Nanobody designs against a halobacterial metal-sulfur cluster assembly factor

A glutamate in an acidic, proline-containing loop marked the site on this target, a metal-sulfur cluster assembly factor from Halobacteria. The binder was a 121-residue nanobody, and residues are numbered sequentially along each chain. Binding was never measured; all structures and outcomes here are computed predictions.

Target sequence: MSSTSGPDDPATQIAAAGPVEKAVWEALRTVEDPELPVSIVDLGLVYDVSAEDGEVTIDITLTYSGCPARDLIVMDVEKAVQAVPEVKTIDTNIVHSPPWSFERVTDRGRRHLNQHGLAVPGDEAAHEPDCH

Starting nanobody: EVQLVESGGGTVQPGGSLRLSCEVSGTGVVVLSWGWDRQAPGKQRELVATITRRGRILYADSVKGRFAISRDKDKNTVYLEMNNLKPEDTAVYYCDVRYFIPELGGISDSWGQGTQVTVSS

Structure prediction before any mutation:
Amino acid sequence: MSSTSGPDDPATQIAAAGPVEKAVWEALRTVEDPELPVSIVDLGLVYDVSAEDGEVTIDITLTYSGCPARDLIVMDVEKAVQAVPEVKTIDTNIVHSPPWSFERVTDRGRRHLNQHGLAVPGDEAAHEPDCH
Amino acid sequence: EVQLVESGGGTVQPGGSLRLSCEVSGTGVVVLSWGWDRQAPGKQRELVATITRRGRILYADSVKGRFAISRDKDKNTVYLEMNNLKPEDTAVYYCDVRYFIPELGGISDSWGQGTQVTVSS
Repeated sequence: MSSTSGPDDPATQIAAAGPVEKAVWEALRTVEDPELPVSIVDLGLVYDVSAEDGEVTIDITLTYSGCPARDLIVMDVEKAVQAVPEVKTIDTNIVHSPPWSFERVTDRGRRHLNQHGLAVPGDEAAHEPDCH
Repeated sequence: EVQLVESGGGTVQPGGSLRLSCEVSGTGVVVLSWGWDRQAPGKQRELVATITRRGRILYADSVKGRFAISRDKDKNTVYLEMNNLKPEDTAVYYCDVRYFIPELGGISDSWGQGTQVTVSS
């Protein structure tokens, strides 16, 4: 269980979330990373979901700070979340702190990566640097 | 280690066409996306096009409808078809790749030495 640094894992956040936020989390489960064949939820890319009066804010990160994948992910996220009936507006933020690492990949995410030959290393593997 | 070899650059008149190629070689990696950047003199490097292993394609607004990115998965080669070239397309074009390194557990990128494209009358 994560306790003090960085966002809680998706299951912990979903357990505490209100109904609109839960629906948004479910929509986000359908969004796959443009490069990796795994949901952005199971990759641990979704750092926060908040909703108030139909105004949804989503904080997501990238597996690296590369510029090309950002537009694709944001477009896919907003398309999926727009389909949630209670949602009026969506503000998707790309955040970089804390940096993403393979530690954030869920057990389900690890199984999906392994099925595609992308074995995930142990926790000591740090995130890699940005786009050059 | 990933190595990239760009080719296909040259000089053409406005309205002309060129096809850039980039052969990607290396062991112990899984390439996740292939792309082309360009840099004109005195300007910042900009994305031109990218294609992911999953088949998703992104273009810069300035080249949409004129450029087409594709890959030959059997040859580990990515192409950029450039049509209706304009003087503002003059730049050094760099092939770039993003890849997963299973043994190191990371995602990294590499780019080539670049190939010059000059559009002049």

That glutamate, target E35, lay between P34 and L36 and met the binder's CDR1, CDR2 and CDR3 loops. Each design was made from the best one so far, called the parent.

The first design combined S33→I, T52→G and I107→L. Binder S33 had hydrogen-bonded to target E35 and binder T52 to the backbone of target P34, while I107 grazed target L36 and T63. For this variant, predicted binding strength shrank sharply. No reliable pose emerged, possibly because both hydrogen-bonding hydroxyls were gone.

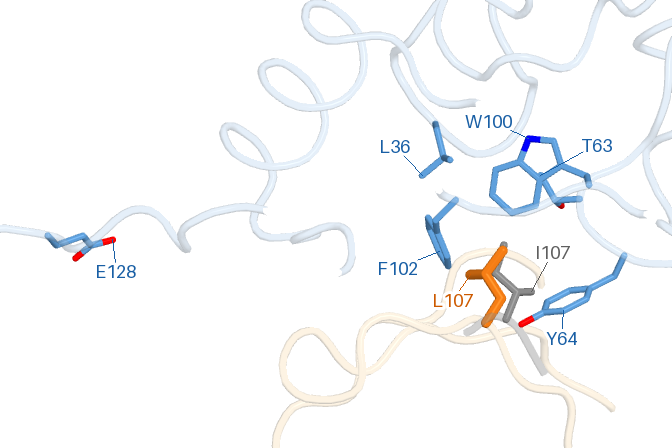
I107→L near target L36, T63, W100 and F102, with the old side chain gray, the new one orange and target residues blue. Throughout, dashed lines are the polar contacts of just the one model drawn; the text counts only contacts that most of the models share.

Next came S33→N, R54→Y and G106→P. Besides the serine's bond to target E35, these involved binder R54's salt bridge to target E32 and hydrogen bond to the D33 backbone, and the glycine's faint contact with target F102. The binder bearing them was predicted to stick far worse than the parent. Its placement was uncertain, leaving the cause unresolved.

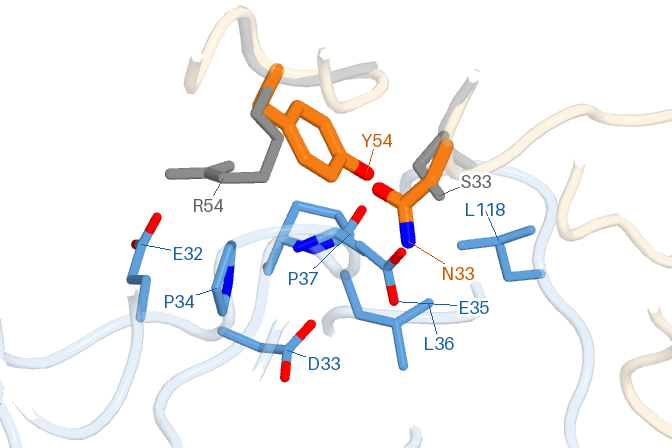
R54→Y and S33→N, laid onto the parent's pose, beside target E32 through P37.

Another design joined S33→H, at the serine facing target E35, with F100→G and G106→Y. Binder F100 had rested against target F102 and L118, and binder G106 had brushed the former. The computed result was a large loss in affinity. Without a dependable pose, crowding at the glutamate and lost hydrophobic packing were only plausible explanations.

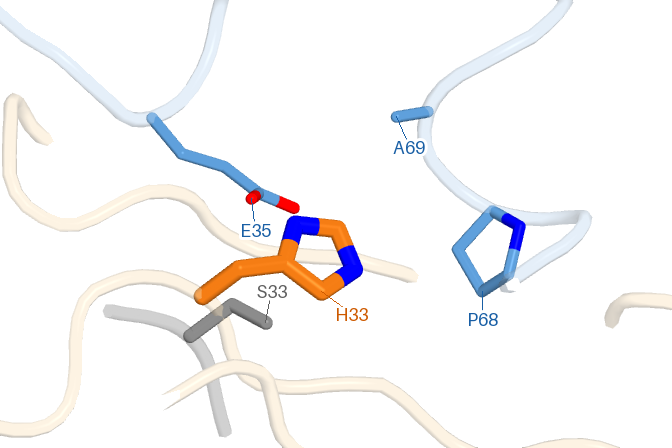
S33→H with target E35, P68 and A69.

L32→G and R54→Y replaced a leucine lying against target E35 and L36 and the arginine paired with target E32. Relative to the parent, they made the modelled interaction weaker. The binder could not be placed with confidence; glycine may have left the target's L36 uncovered.

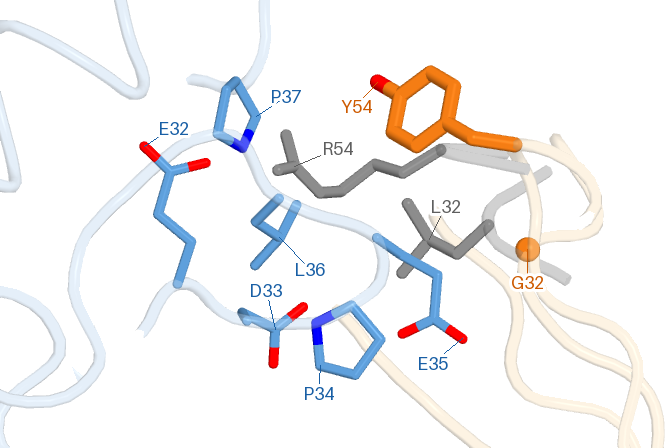
R54→Y and L32→G along target E32 through P37.

L32→T changed the same leucine, alongside R98→K, whose arginine had formed a salt bridge with target E35 and touched Y64. For this pair, expected binding strength fell steeply. No trustworthy pose remained. Lysine kept the charge, so its different shape or threonine's smaller nonpolar surface may have mattered.

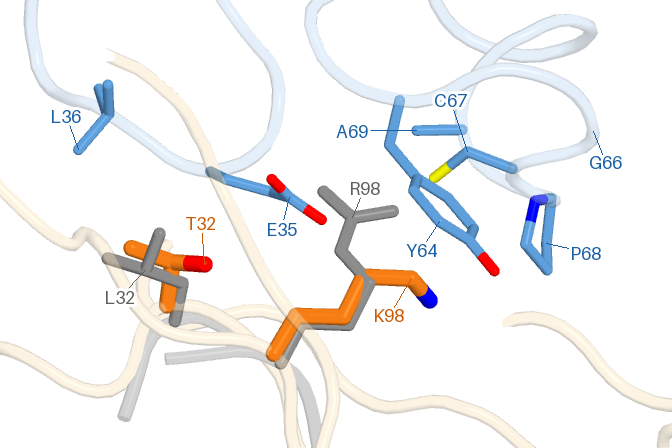
R98→K and L32→T with target E35, L36, Y64 and P68.

R98→H revisited that arginine, together with I107→F, where isoleucine had only skimmed target L36 and T63. This binder was predicted to stick better than the parent, and both swaps were carried forward. Binder H98 hydrogen-bonded to target E35 and packed against it and Y64, while binder F107 reached target L36, T63, W100 and F102. The larger ring probably filled an underused hydrophobic patch, though neither swap was tested alone.

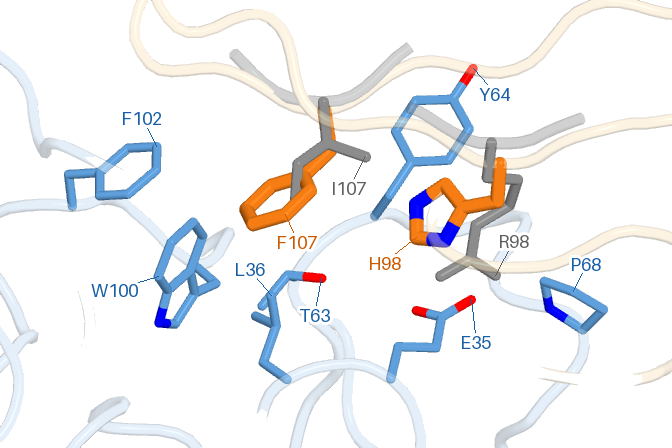
R98→H and I107→F among target E35, L36, T63, Y64, W100 and F102.

R53→H and D109→Q altered an arginine at the fringe of target E35 and an aspartate hydrogen-bonded to target Y64. Against the target, the variant showed a predicted loss in affinity. Its pose was too uncertain for contacts to explain why.

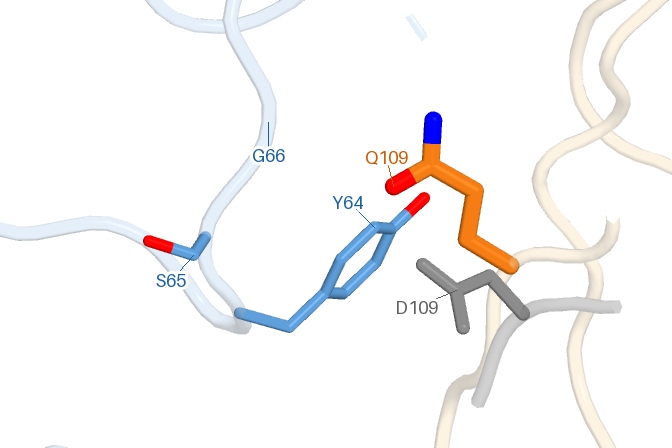
D109→Q beside target Y64, S65 and G66.

The following design carried S33→L, F100→W and G105→N. The serine had bonded to target E35, the phenylalanine had leaned on target F102 and L118, and the glycine had lightly met target F102 and P121. Together the swaps made the computed interaction much weaker than the parent's. No convincing pose was found; leucine or tryptophan may have been too bulky.

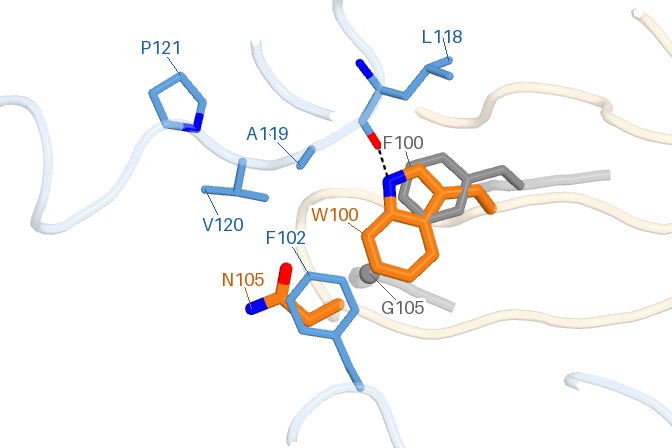
F100→W and G105→N with target F102, L118 and P121.

P102→I and E103→Y changed two CDR3 residues that had no consistent contact with the target. Predicted binding strength persisted at about the same level, and the parent was retained. Neither new side chain engaged steadily, which probably explained the tolerance.

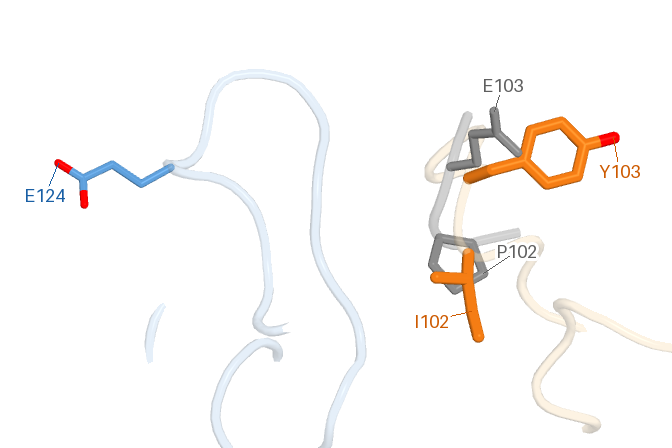
P102→I and E103→Y with target E124.

L58→K and F107→M replaced a leucine on the target's helical D71 and L72 and the ring in the hydrophobic patch. The binder bearing them was expected to hold less well than the parent. Binder K58 gained a salt bridge to target D71 but left L72, and binder M107 no longer reached target W100. The lost packing apparently outweighed the added charge pair.

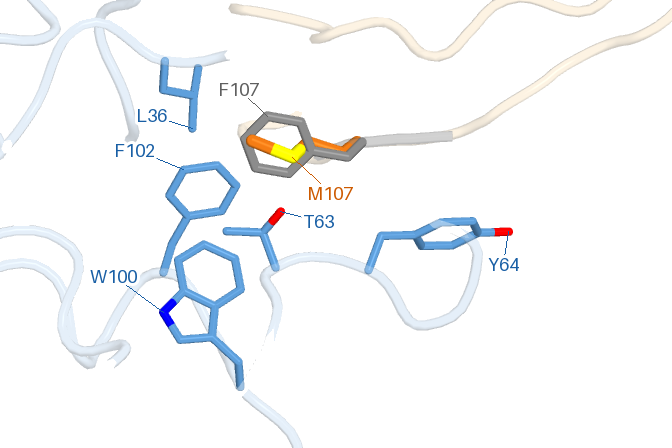
F107→M among target L36, T63, Y64, W100 and F102.

V30→L, Y99→F and G106→E came together. Of the old residues, only the valine had a steady partner, target L118. The variant registered a predicted gain in affinity and became the parent. Binder L30 still met target L118, and the other two made no lasting contact. Leucine may have fitted more snugly, but the contacts did not explain the gain.

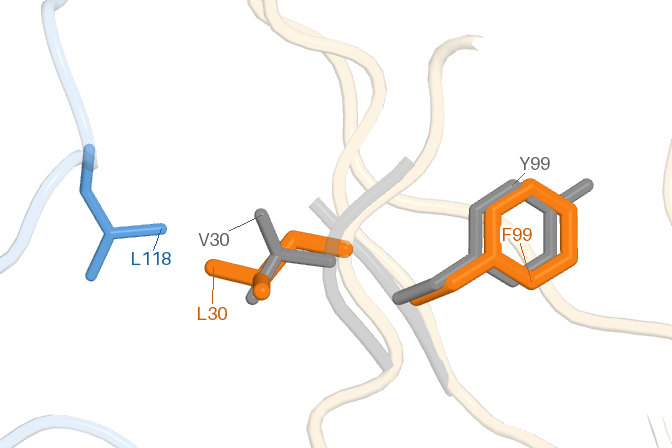
V30→L and Y99→F with target L118.

L32→R and P102→D put charges in place of the leucine on target E35 and L36 and a proline just touching target A119. They made the modelled interaction far weaker than the parent's. There was no reliable pose. Despite the nearby acid, position 32 seemed to need nonpolar packing more than a positive charge.

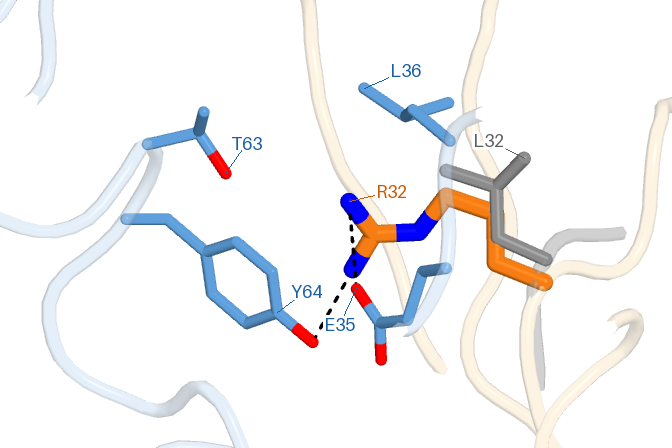
L32→R with target E35, L36, T63 and Y64.

R54→M and D109→A replaced the arginine bonded to target E32 and D33 and the aspartate bonded to target Y64. For this variant, predicted binding strength grew, and both swaps were kept. Binder M54 lay along target P34 through P37, with a hydrogen bond between its backbone and that of P34. Binder A109 had no steady partner, and binder S33 and H98 lost contacts with target E35. A closer fit to the loop's prolines may have repaid the missing polar bonds.

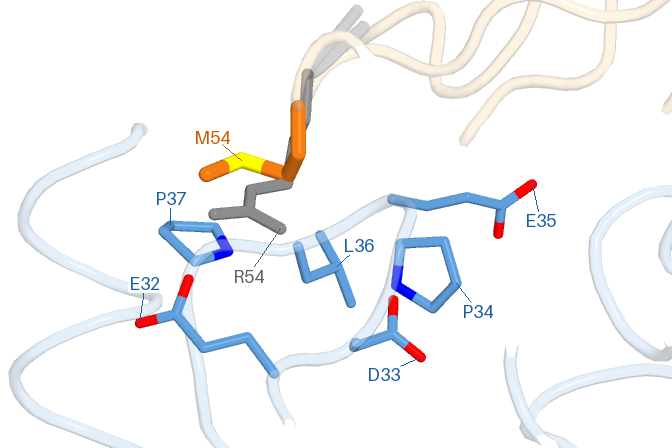
R54→M along target E32 through P37.

L30→I, L32→R and R56→K changed the leucines on target L118 and on target E35 and L36, plus an arginine that touched target P34 and L72 and formed a salt bridge with D76. This binder was predicted to stick far worse than the parent. Its pose was unresolved. Suspicion again fell on arginine at position 32, although the other swaps could not be cleared.

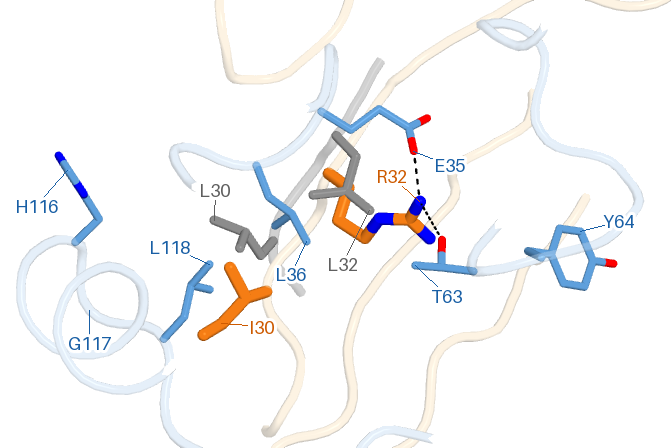
L32→R and L30→I with target E35, L36 and L118.

R56→M and F100→L replaced the arginine paired with target D76 and the ring resting on target F102. The computed outcome was a large loss in affinity. Binder M56 still touched target P34 and L72, and binder L100 still met target F102, so the vanished salt bridge was the likeliest cause.

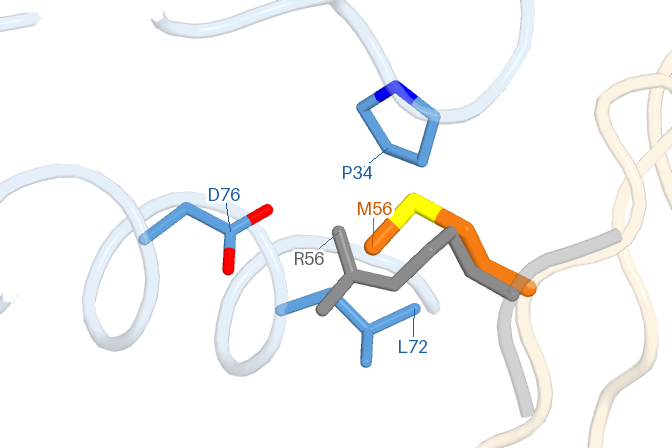
R56→M with target P34, L72 and D76.

S33→T, G55→D and F100→L changed a serine by then only grazing target E35 and P68, a glycine without a steady partner, and the same ring on target F102. Relative to the parent, they made the predicted interaction stronger, and all were kept. Binder T33 packed against target E35 and P68, binder D55 made no regular contact, and binder L100 stayed on target F102. Threonine's extra methyl may have filled a small gap. The result also suggested that R56→M, rather than F100→L, had driven the preceding loss.

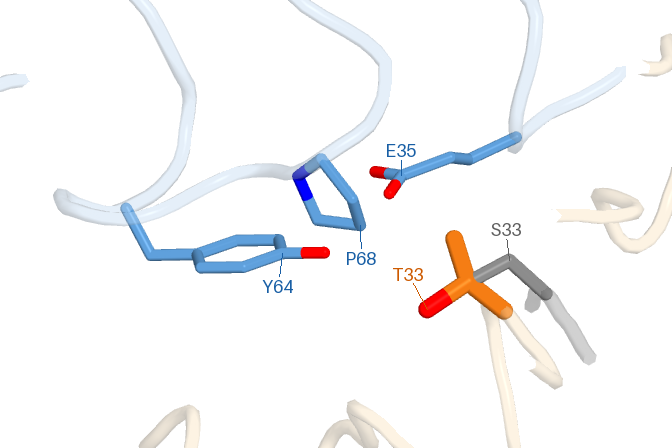
S33→T with target E35, Y64 and P68.

This last design was the best overall, with a confidently modelled interface and far better predicted binding than the start. It carried V30→L, S33→T, R54→M, G55→D, R98→H, Y99→F, F100→L, G106→E, I107→F and D109→A.

Final nanobody: EVQLVESGGGTVQPGGSLRLSCEVSGTGVLVLTWGWDRQAPGKQRELVATITRMDRILYADSVKGRFAISRDKDKNTVYLEMNNLKPEDTAVYYCDVHFLIPELGEFSASWGQGTQVTVSS

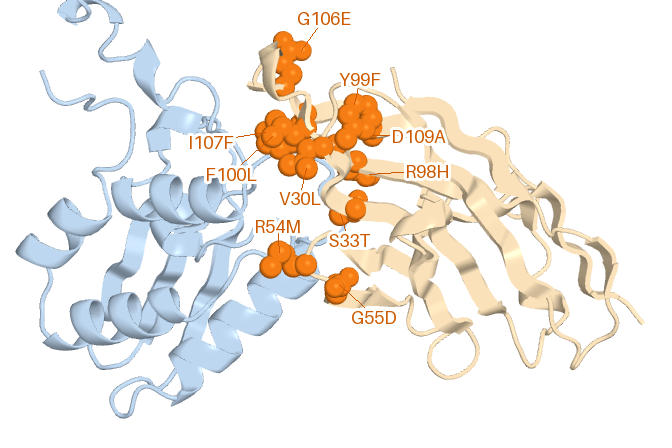
The whole final complex, with the target pale blue, the binder pale orange and side chains that differ from the start as orange spheres.

The predictions favored close, largely nonpolar packing around the target's acidic loop, though swaps always came in groups and individual preferences remain inferences. On the binder, that meant leucine at 32 against target E35 and L36, a small threonine or serine at 33, and methionine at 54 along target P34 through P37. The polar anchors worth preserving were binder T52, bonded to the target's P34 backbone, and binder R56, paired with target D76. Binder position 107 favored an aromatic ring reaching target W100 and F102. Binder leucines 30, 58 and 100 covered target L118, L72 and F102 respectively, while binder H98 met target Y64 and P68.

The predictions disfavored designs that shrank or charged binder position 32, put anything larger than threonine at 33, placed tyrosine at 54, gave up arginine at 56, or used glycine or tryptophan at 100. Despite the site's acidity, the designs that introduced a new positive charge were all predicted to bind more weakly.